Side-chain replacements in a minibinder against a lysozyme inhibitor LprI-like domain

The binder covers a mostly helical surface on its target, a lysozyme inhibitor LprI-like N-terminal domain-containing protein from Pseudomonadota. This surface comprises two helical stretches, the short glycine- and threonine-containing loop between them, and the start of the chain shown, which may be one domain of the full protein.

Target sequence: MAATATADQRLNNVYDGLVNALKHPKGPDDARDDPEILKRLIAAERAWIAFRDAECSYQSTVALGGTGEGYANNACLYNQTKARVRALTAPDAPQNAR

Starting binder, 83 residues: SEEEDLKKMIPALYDLISFAEEFKAEVESGKYPGEKGKKLIPAIDDLIAATEKVLADKSLVTEETVLALFSRFIQIVKAARAN

Modelled complex:
């Protein structure tokens, strides 16, 4: 579904931007802290993607075996991915508050 | 294509109504031990009515609308099964 693919692309773009920013710290305080922040961001995002995919596969069983199973899966992926983009772009996210 | 996407979305909306009606019957029968399920009956009815409204007006059959309706159903089922 195009909407779900677009949300996923936005998440990847946001994530890649955060990784790049943490690899290019702006000053001494950021240079001290950004490597550990980056490491923990990478680990958190990998775990979150694995959770999203498994959870949405489980939730799609509300329409198991029907035409709607794929739509249920995509609806779950779409909503979770949008929420993750909002979380990673929030002003109070650790990498954004520094 | 847009026409092919519409042809797939309409059957999915009929499936959604079928699954929502079946789930409503399960909630009404007491299959889920918490009383939360019974408090969700109006939400199930509203979802079915919203889906029927979309089926009655093909201009409302869009990917975003369809995904929103399925998301509503998922949330209802999750709430009904939560402890």
């Amino acid at each position: 579904m195009a909407a779900t693919a677009t949300a996923d692309q936005r998440l990847n773009n946001v994530y890649d931007g955060l990784v790049n920013a943490l690899k290019h710290p702006k000053g001494p305080d950021d240079a001290r802290d950004d490597p550990e922040i980056l490491k923990r961001l990478i680990a958190a995002e990998r775990a979150w993607i694995a959770f999203r995919d498994a959870e949405c596969s489980y939730q799609s069983t509300v329409a198991l075996g029907g035409t709607g199973e794929g739509y249920a899966n995509n609806a779950c992926l779409y909503n979770q991915t949008k929420a993750r983009v909002r979380a990673l772009t929030a002003p109070d996210a650790p990498q954004n508050a520094r | 294509s847009e026409e092919e996407d519409l042809k797939k979305m309409i059957p999915a909306l009929y499936d959604l109504i079928s699954f929502a009606e079946e789930f409503k019957a399960e909630v009404e029968s007491g299959k889920y031990p918490g009383e939360k399920g019974k408090k969700l009956i109006p939400a199930i009815d509203d979802l079915i009515a919203a889906t029927e409204k979309v089926l009655a007006d093909k201009s409302l059959v869009t990917e975003e609308t369809v995904l929103a309706l399925f998301s509503r159903f998922i949330q209802i089922v999750k709430a009904a099964r939560a402890n």

Helix 3 of the starting binder supplies most of the interface, from Glu63 at the target's N-terminus through Val66, Leu67, Phe70, Ser71, Phe73, Ile74 and Val77 to Lys78. From helix 1, Met9 and Ala12 rest against target Tyr71, Asp15 hydrogen-bonds to target Thr67 and Gly68, and Phe19 meets target Ala63.

Each mutant carries one replacement in the binder and is compared with the working design, the best sequence up to that point. All structures, gains, losses and neutral effects described here are computed estimates, not measurements.

1. Lys78Arg is predicted to bind worse than the starting design. Lys78 lies against target Gln59, whereas the arginine mutant cannot be placed on the target with confidence, so its contacts are unknown. Keeping the positive charge is evidently not enough, and lysine stays.

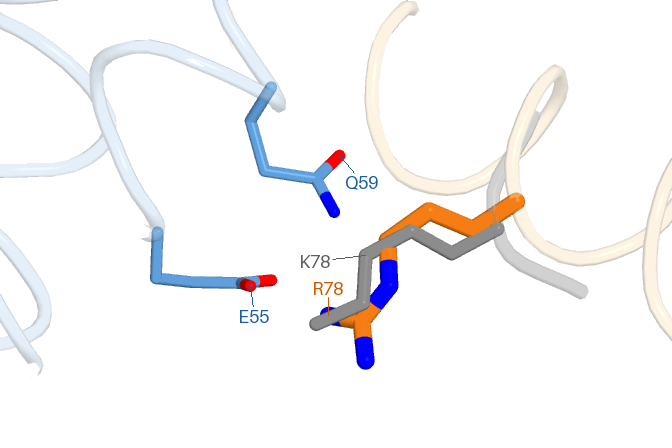
Lys78Arg near target Glu55 and Gln59, with the old side chain in gray, the new one in orange and target residues in blue. Only one of the repeated predictions is pictured each time, with dashes for its possible hydrogen bonds; some don't hold up in repeat predictions, and the text doesn't count them.

2. With Glu63Tyr, predicted affinity decreases. Glu63 contacts target Met1, Ala2 and Ala3 and hydrogen-bonds to the backbone of the alanines. A carboxylate suits the exposed amide groups at the start of a helix, a role tyrosine probably cannot fill, although the mutant's binding mode is uncertain. The replacement is dropped.

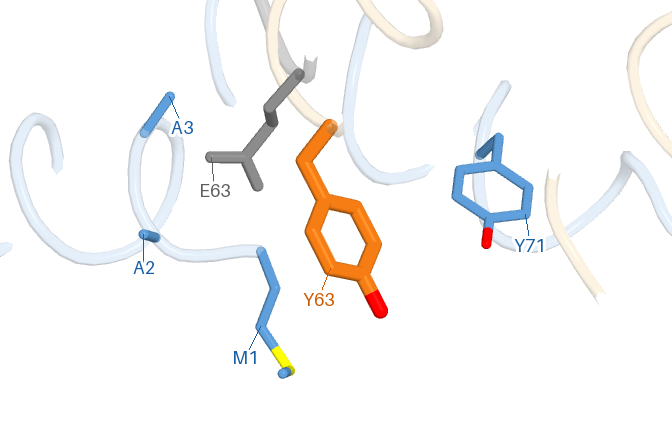
Glu63Tyr with target Met1, Ala2, Ala3 and Tyr71.

3. Val66Met makes the design far less likely to bind, by the model. Val66 sits against target Tyr71, as do binder Met9, Ala12 and Phe70. No reliable complex emerges for the mutant, so it is only an inference that the longer side chain crowds this cluster. Valine is retained.

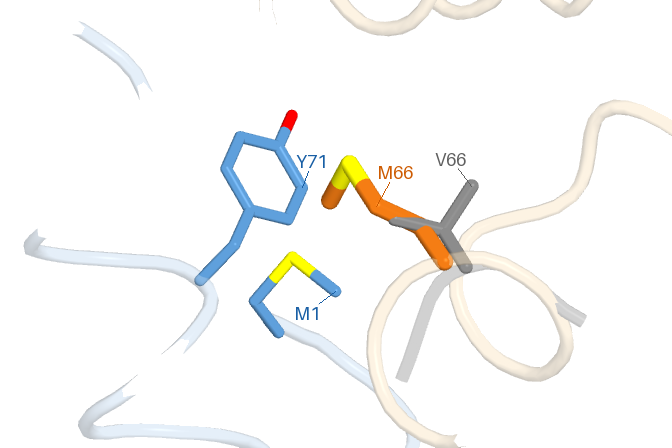
Val66Met, laid onto the earlier design's pose, with target Met1 and Tyr71.

4. Glu63Gly is expected to reduce affinity. Glycine has no side chain to reach the backbone of target Ala2 and Ala3, and it also tends to destabilize helices. The mutant's placement is uncertain, but losses with both a large and a minimal residue suggest that the glutamate itself matters. It remains in place.

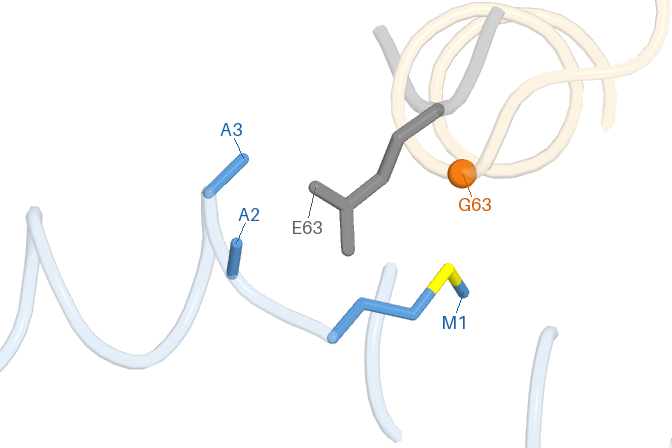
Glu63Gly with target Met1, Ala2 and Ala3.

5. Ser71Trp is predicted to bind far better. Serine hydrogen-bonds to target Asn79, while tryptophan lies across target Ala75, Cys76 and Asn79, probably burying surface that serine is too small to cover. Elsewhere, binder Asp15 and Phe19 gain contact with target Gly66, and binder Ile74 with target Val62, although Asp15 loses its hydrogen bond to the side chain of target Thr67. This mutant becomes the working design.

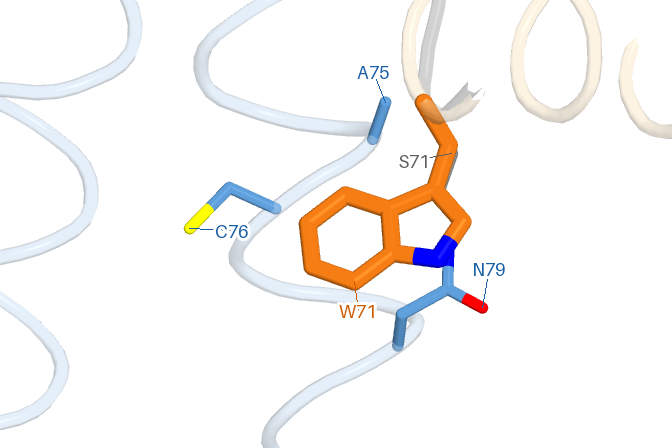
Ser71Trp with target Ala75, Cys76 and Asn79.

6. With Trp71Glu, predicted binding is reduced. Glutamate still touches target Asn79 but leaves Ala75 and Cys76, and binder Phe19 loses a contact that it makes with target Val62 in the working design. The result supports the idea that this patch favors a broad, largely nonpolar partner. Tryptophan is kept.

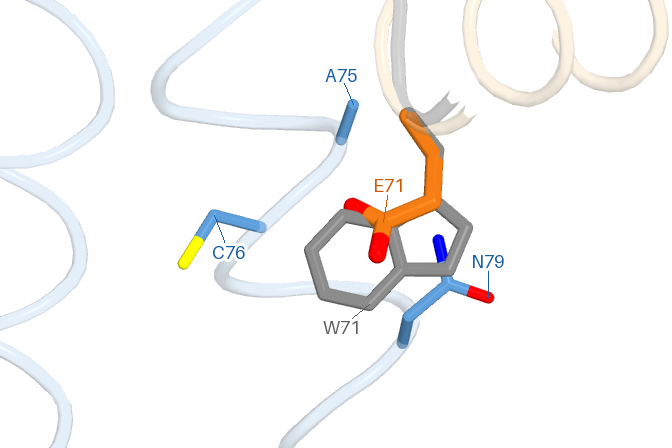
Trp71Glu with target Ala75, Cys76 and Asn79.

7. For Glu63Ile, predicted affinity decreases sharply. Isoleucine contacts target Met1 and Tyr71 but gives up Ala2 and Ala3, including the hydrogen bonds to their backbone. Nonpolar contact appears to be a poor substitute for that polar anchor, in keeping with the tyrosine and glycine results. Glu63 again stays.

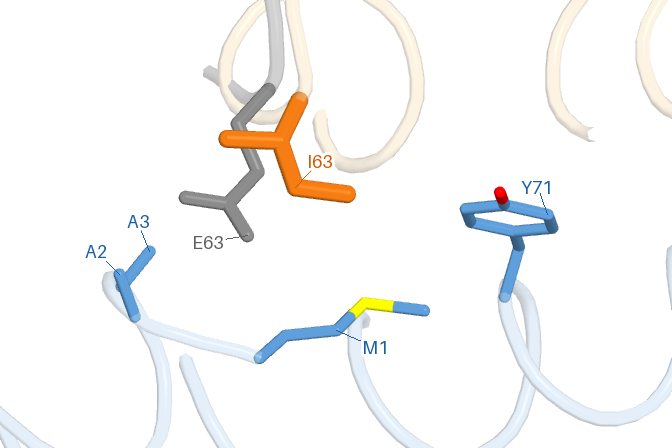
Glu63Ile with target Met1, Ala2, Ala3 and Tyr71.

8. Ala12Gln is predicted to bind much worse. Glutamine preserves alanine's contact with target Tyr71, reaches Thr67, and hydrogen-bonds to both Thr67 and the Gly68 backbone. However, binder Asp15 loses its backbone hydrogen bonds to those same residues, along with its contact with target Gly66. The larger side chain seems to displace a more valuable interaction, and it is not carried forward.

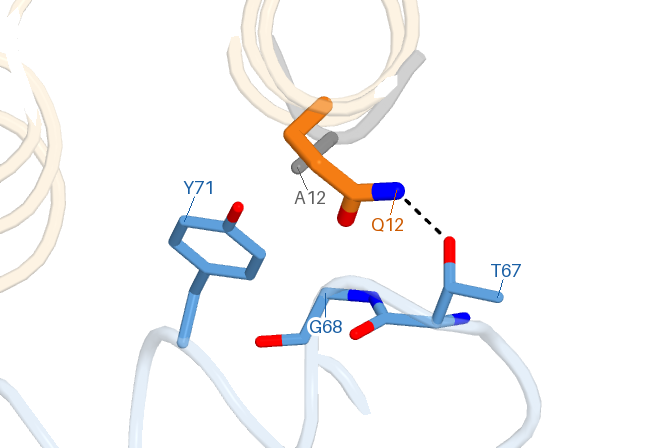
Ala12Gln with target Thr67, Gly68 and Tyr71.

9. Leu67Phe leaves predicted binding essentially unchanged. Either side chain contacts target Met1, Tyr71, Asn74, Ala75 and Tyr78, so the site appears to accept an aromatic ring without rewarding it. Binder Phe19 loses touch with target Val62 at no evident net cost. The working design keeps leucine.

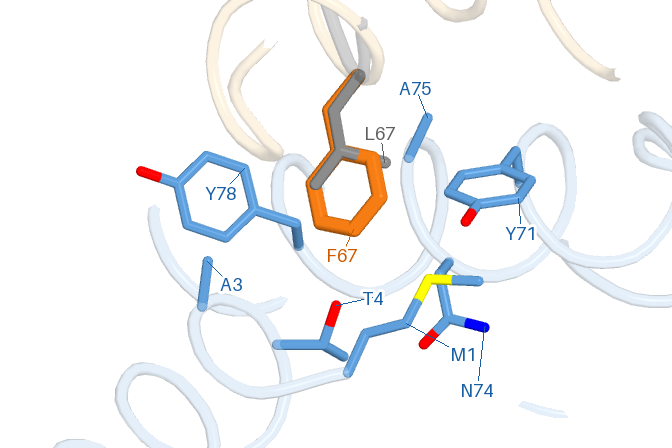
Leu67Phe among target residues including Met1, Tyr71, Asn74, Ala75 and Tyr78.

10. Asp5Glu is expected to have little effect on affinity. Aspartate and glutamate both only graze target Tyr71. Lengthening this peripheral side chain preserves its charge and creates no substantial contact, and the replacement is not adopted.

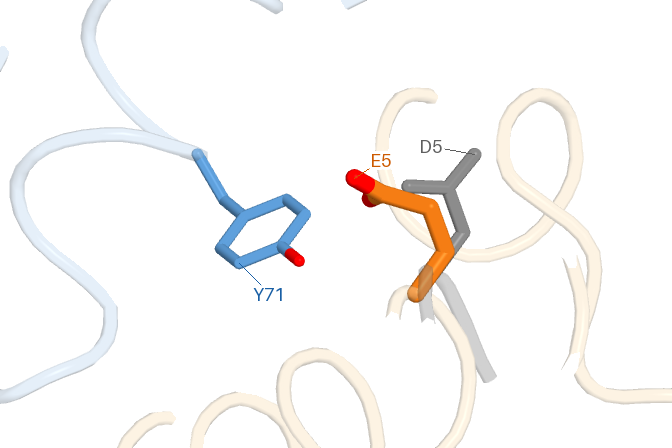
Asp5Glu with target Tyr71.

11. With Phe19Asn, predicted binding is improved. Phenylalanine contacts target Val62, Ala63 and Gly66, of which asparagine keeps only Ala63. Meanwhile, the backbone of binder Pro11 gains a hydrogen bond to target Thr67, and binder Asp15 settles against target Gly68. Removing the bulky ring may let helix 1 fit more closely to the target loop. The mutant, which also carries Trp71, becomes the working design.

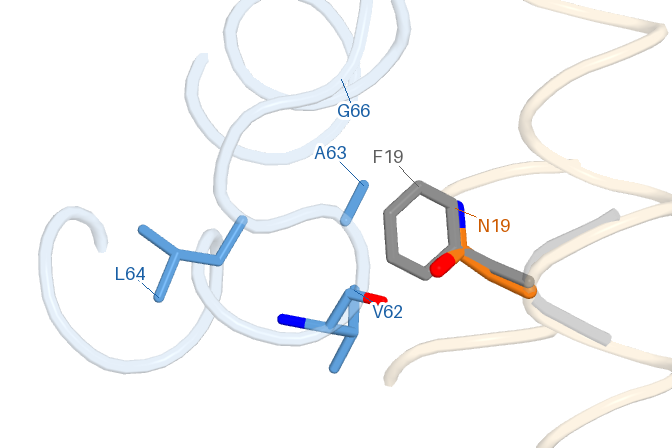
Phe19Asn with target Val62, Ala63, Leu64 and Gly66.

12. Leu67Phe, now made alongside Asn19, is predicted to bind about as well as the working design. Phenylalanine again reproduces leucine's contacts with target Met1, Tyr71, Asn74, Ala75 and Tyr78. The tolerance thus holds in both backgrounds, and leucine remains.

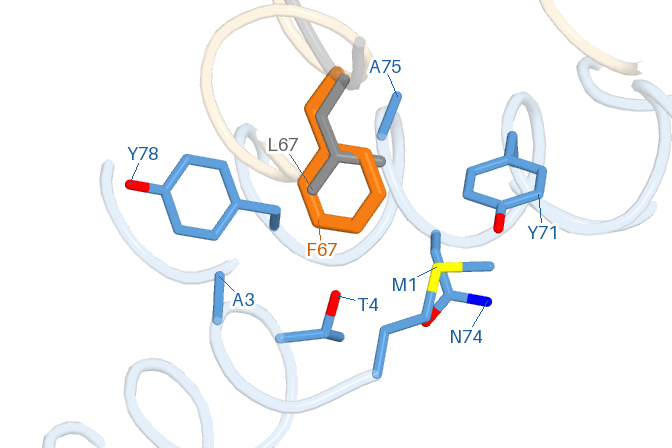
Leu67Phe with target Met1, Ala3, Thr4, Tyr71, Asn74, Ala75 and Tyr78.

13. After Thr65Val, predicted affinity is about the same. Although position 65 belongs to helix 3, neither residue makes a lasting contact with the target, which probably explains why exchanging a hydroxyl for a methyl group matters little. Threonine is retained.

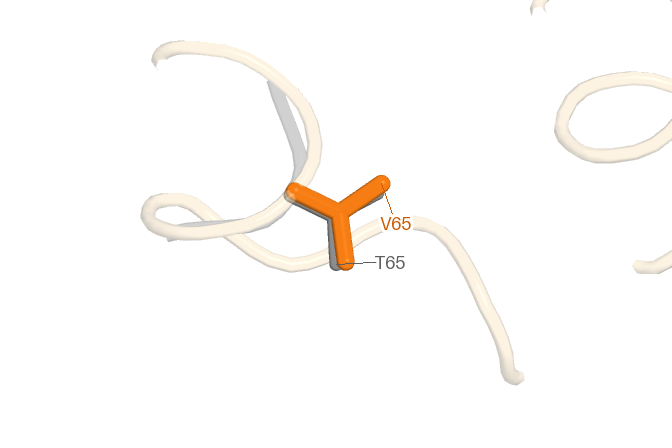
Thr65Val, with no target residue close enough to be drawn.

14. The Asp57Asn mutant is about as likely to bind as the working design, by the model. This binder loop position does not consistently engage the target with or without its charge. Binder Asp15 loses its packing against target Gly68, with no apparent penalty. The replacement is set aside.

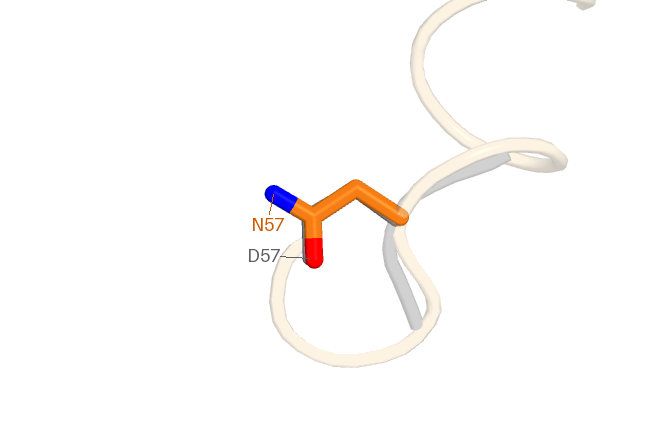
Asp57Asn, with no target residue within drawing distance.

15. Ile74Leu is expected to reduce affinity. Leucine retains isoleucine's contacts with target Gln59, Val62 and Ala72 and adds Cys76. Binder Pro11 also comes to rest against target Thr67, but binder Lys78 parts from target Gln59. The altered branching may disturb the fit around Gln59, though the contacts alone do not settle the cause. Isoleucine stays.

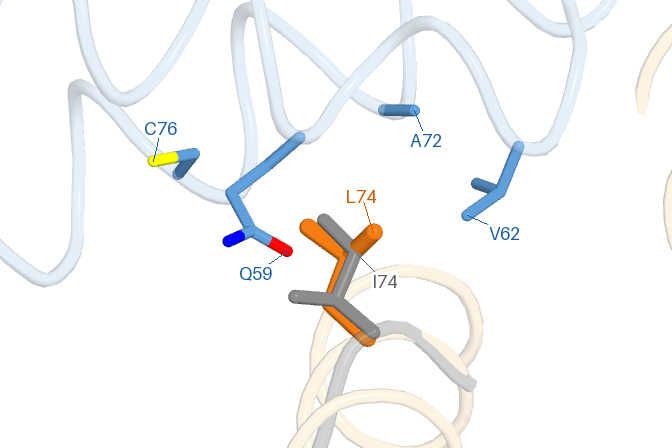
Ile74Leu with target Gln59, Val62, Ala72 and Cys76.

16. Val77Arg has no appreciable effect on predicted binding. Both residues lean on target Val62. The aliphatic part of arginine can plausibly stand in for valine while its charged end remains in solvent. The working design keeps valine.

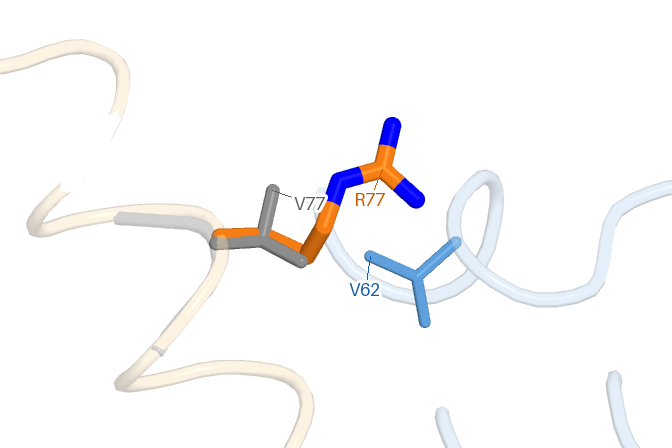
Val77Arg with target Val62.

17. With Pro42Asn, predicted affinity holds roughly steady. The position lies in binder helix 2, and neither side chain has a persistent partner on the target. Proline and asparagine differ greatly in backbone preference, but the difference does not seem to reach the interface. Proline is kept.

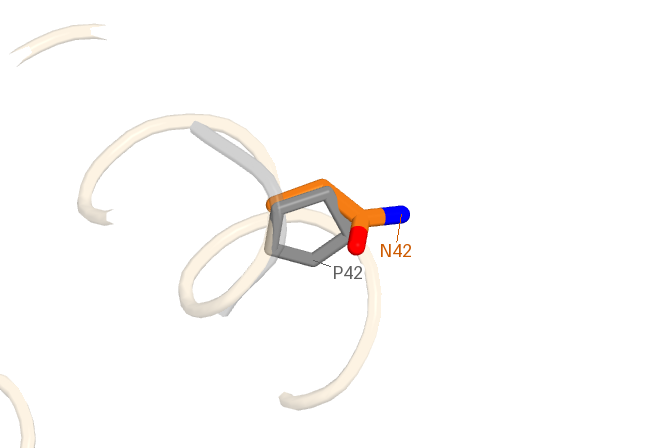
Pro42Asn, with no target residue near enough to show.

18. Phe73Tyr is expected neither to enhance nor to reduce affinity noticeably. Each ring contacts target Val62, and the added hydroxyl gains no hydrogen bond to the target. The shared ring probably provides the interaction, and phenylalanine remains.

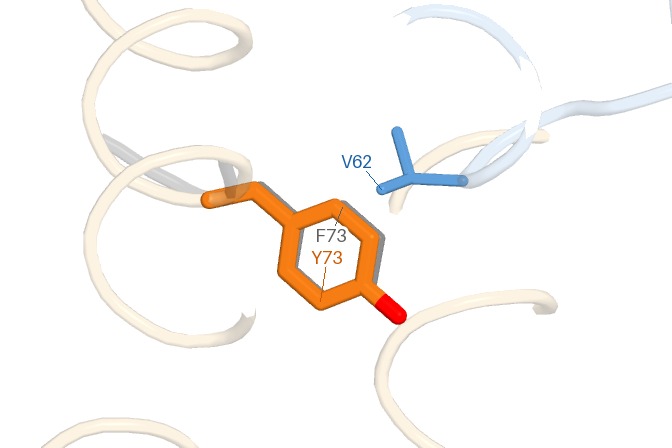
Phe73Tyr with target Val62.

19. For Asn19Leu, predicted binding is effectively unchanged. Leucine, like asparagine, touches target Ala63, while binder Asp15 loses its packing against target Gly68. Because polar and nonpolar residues of similar size fare alike, the earlier gain at this position more likely reflects removal of the phenyl ring than any special property of the amide. Asparagine is retained.

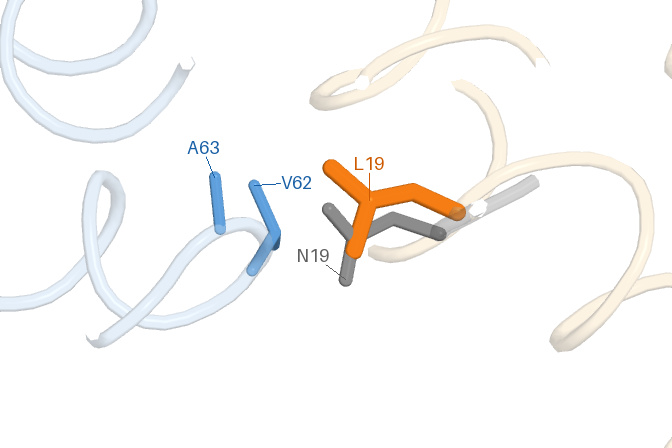
Asn19Leu with target Val62 and Ala63.

The best design overall is Phe19Asn + Ser71Trp. It is predicted to bind far better than the starting design, and its interface is modelled with confidence.

Final binder sequence: SEEEDLKKMIPALYDLISNAEEFKAEVESGKYPGEKGKKLIPAIDDLIAATEKVLADKSLVTEETVLALFWRFIQIVKAARAN

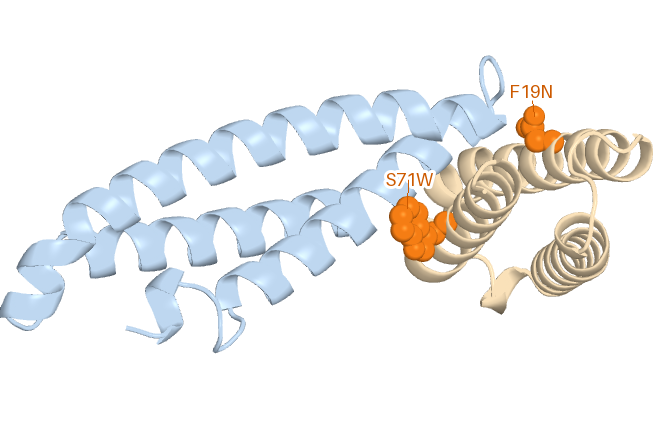
The whole final complex, with the target in pale blue, the binder in pale orange and the side chains introduced by Phe19Asn + Ser71Trp as orange spheres.

The predictions favor a binder that lays a largely nonpolar helix face across this target, flanked by polar anchors to the target backbone. One anchor is binder Glu63, at target Ala2 and Ala3, where tyrosine, glycine and isoleucine all lower predicted affinity. The other appears to be binder Asp15, at target Thr67 and Gly68, although the evidence is indirect because it is never replaced. Nearby, the model prefers a small residue at binder position 12 and a medium-sized one, asparagine or leucine, at position 19.

On the nonpolar face, the largest predicted gain comes from tryptophan at binder position 71, covering target Ala75, Cys76 and Asn79. Binder Val66, against target Tyr71, is favored over methionine, and binder Ile74, against target Gln59, Val62 and Ala72, over leucine. Binder Met9 and Phe70 also line target Tyr71 but are untested. There is more freedom at binder positions 67 (leucine or phenylalanine), 73 (phenylalanine or tyrosine) and 77 (valine or arginine), and the replacements tried at or beyond the rim of the interface make little difference.

The predictions argue against lengthening the binder side chains at positions 12 and 66, and against trading the existing hydrogen bonds to the target backbone for new contacts. They also disfavor the seemingly conservative Ile74Leu and Lys78Arg: beside target Gln59, side-chain shape appears to matter as well as chemical class.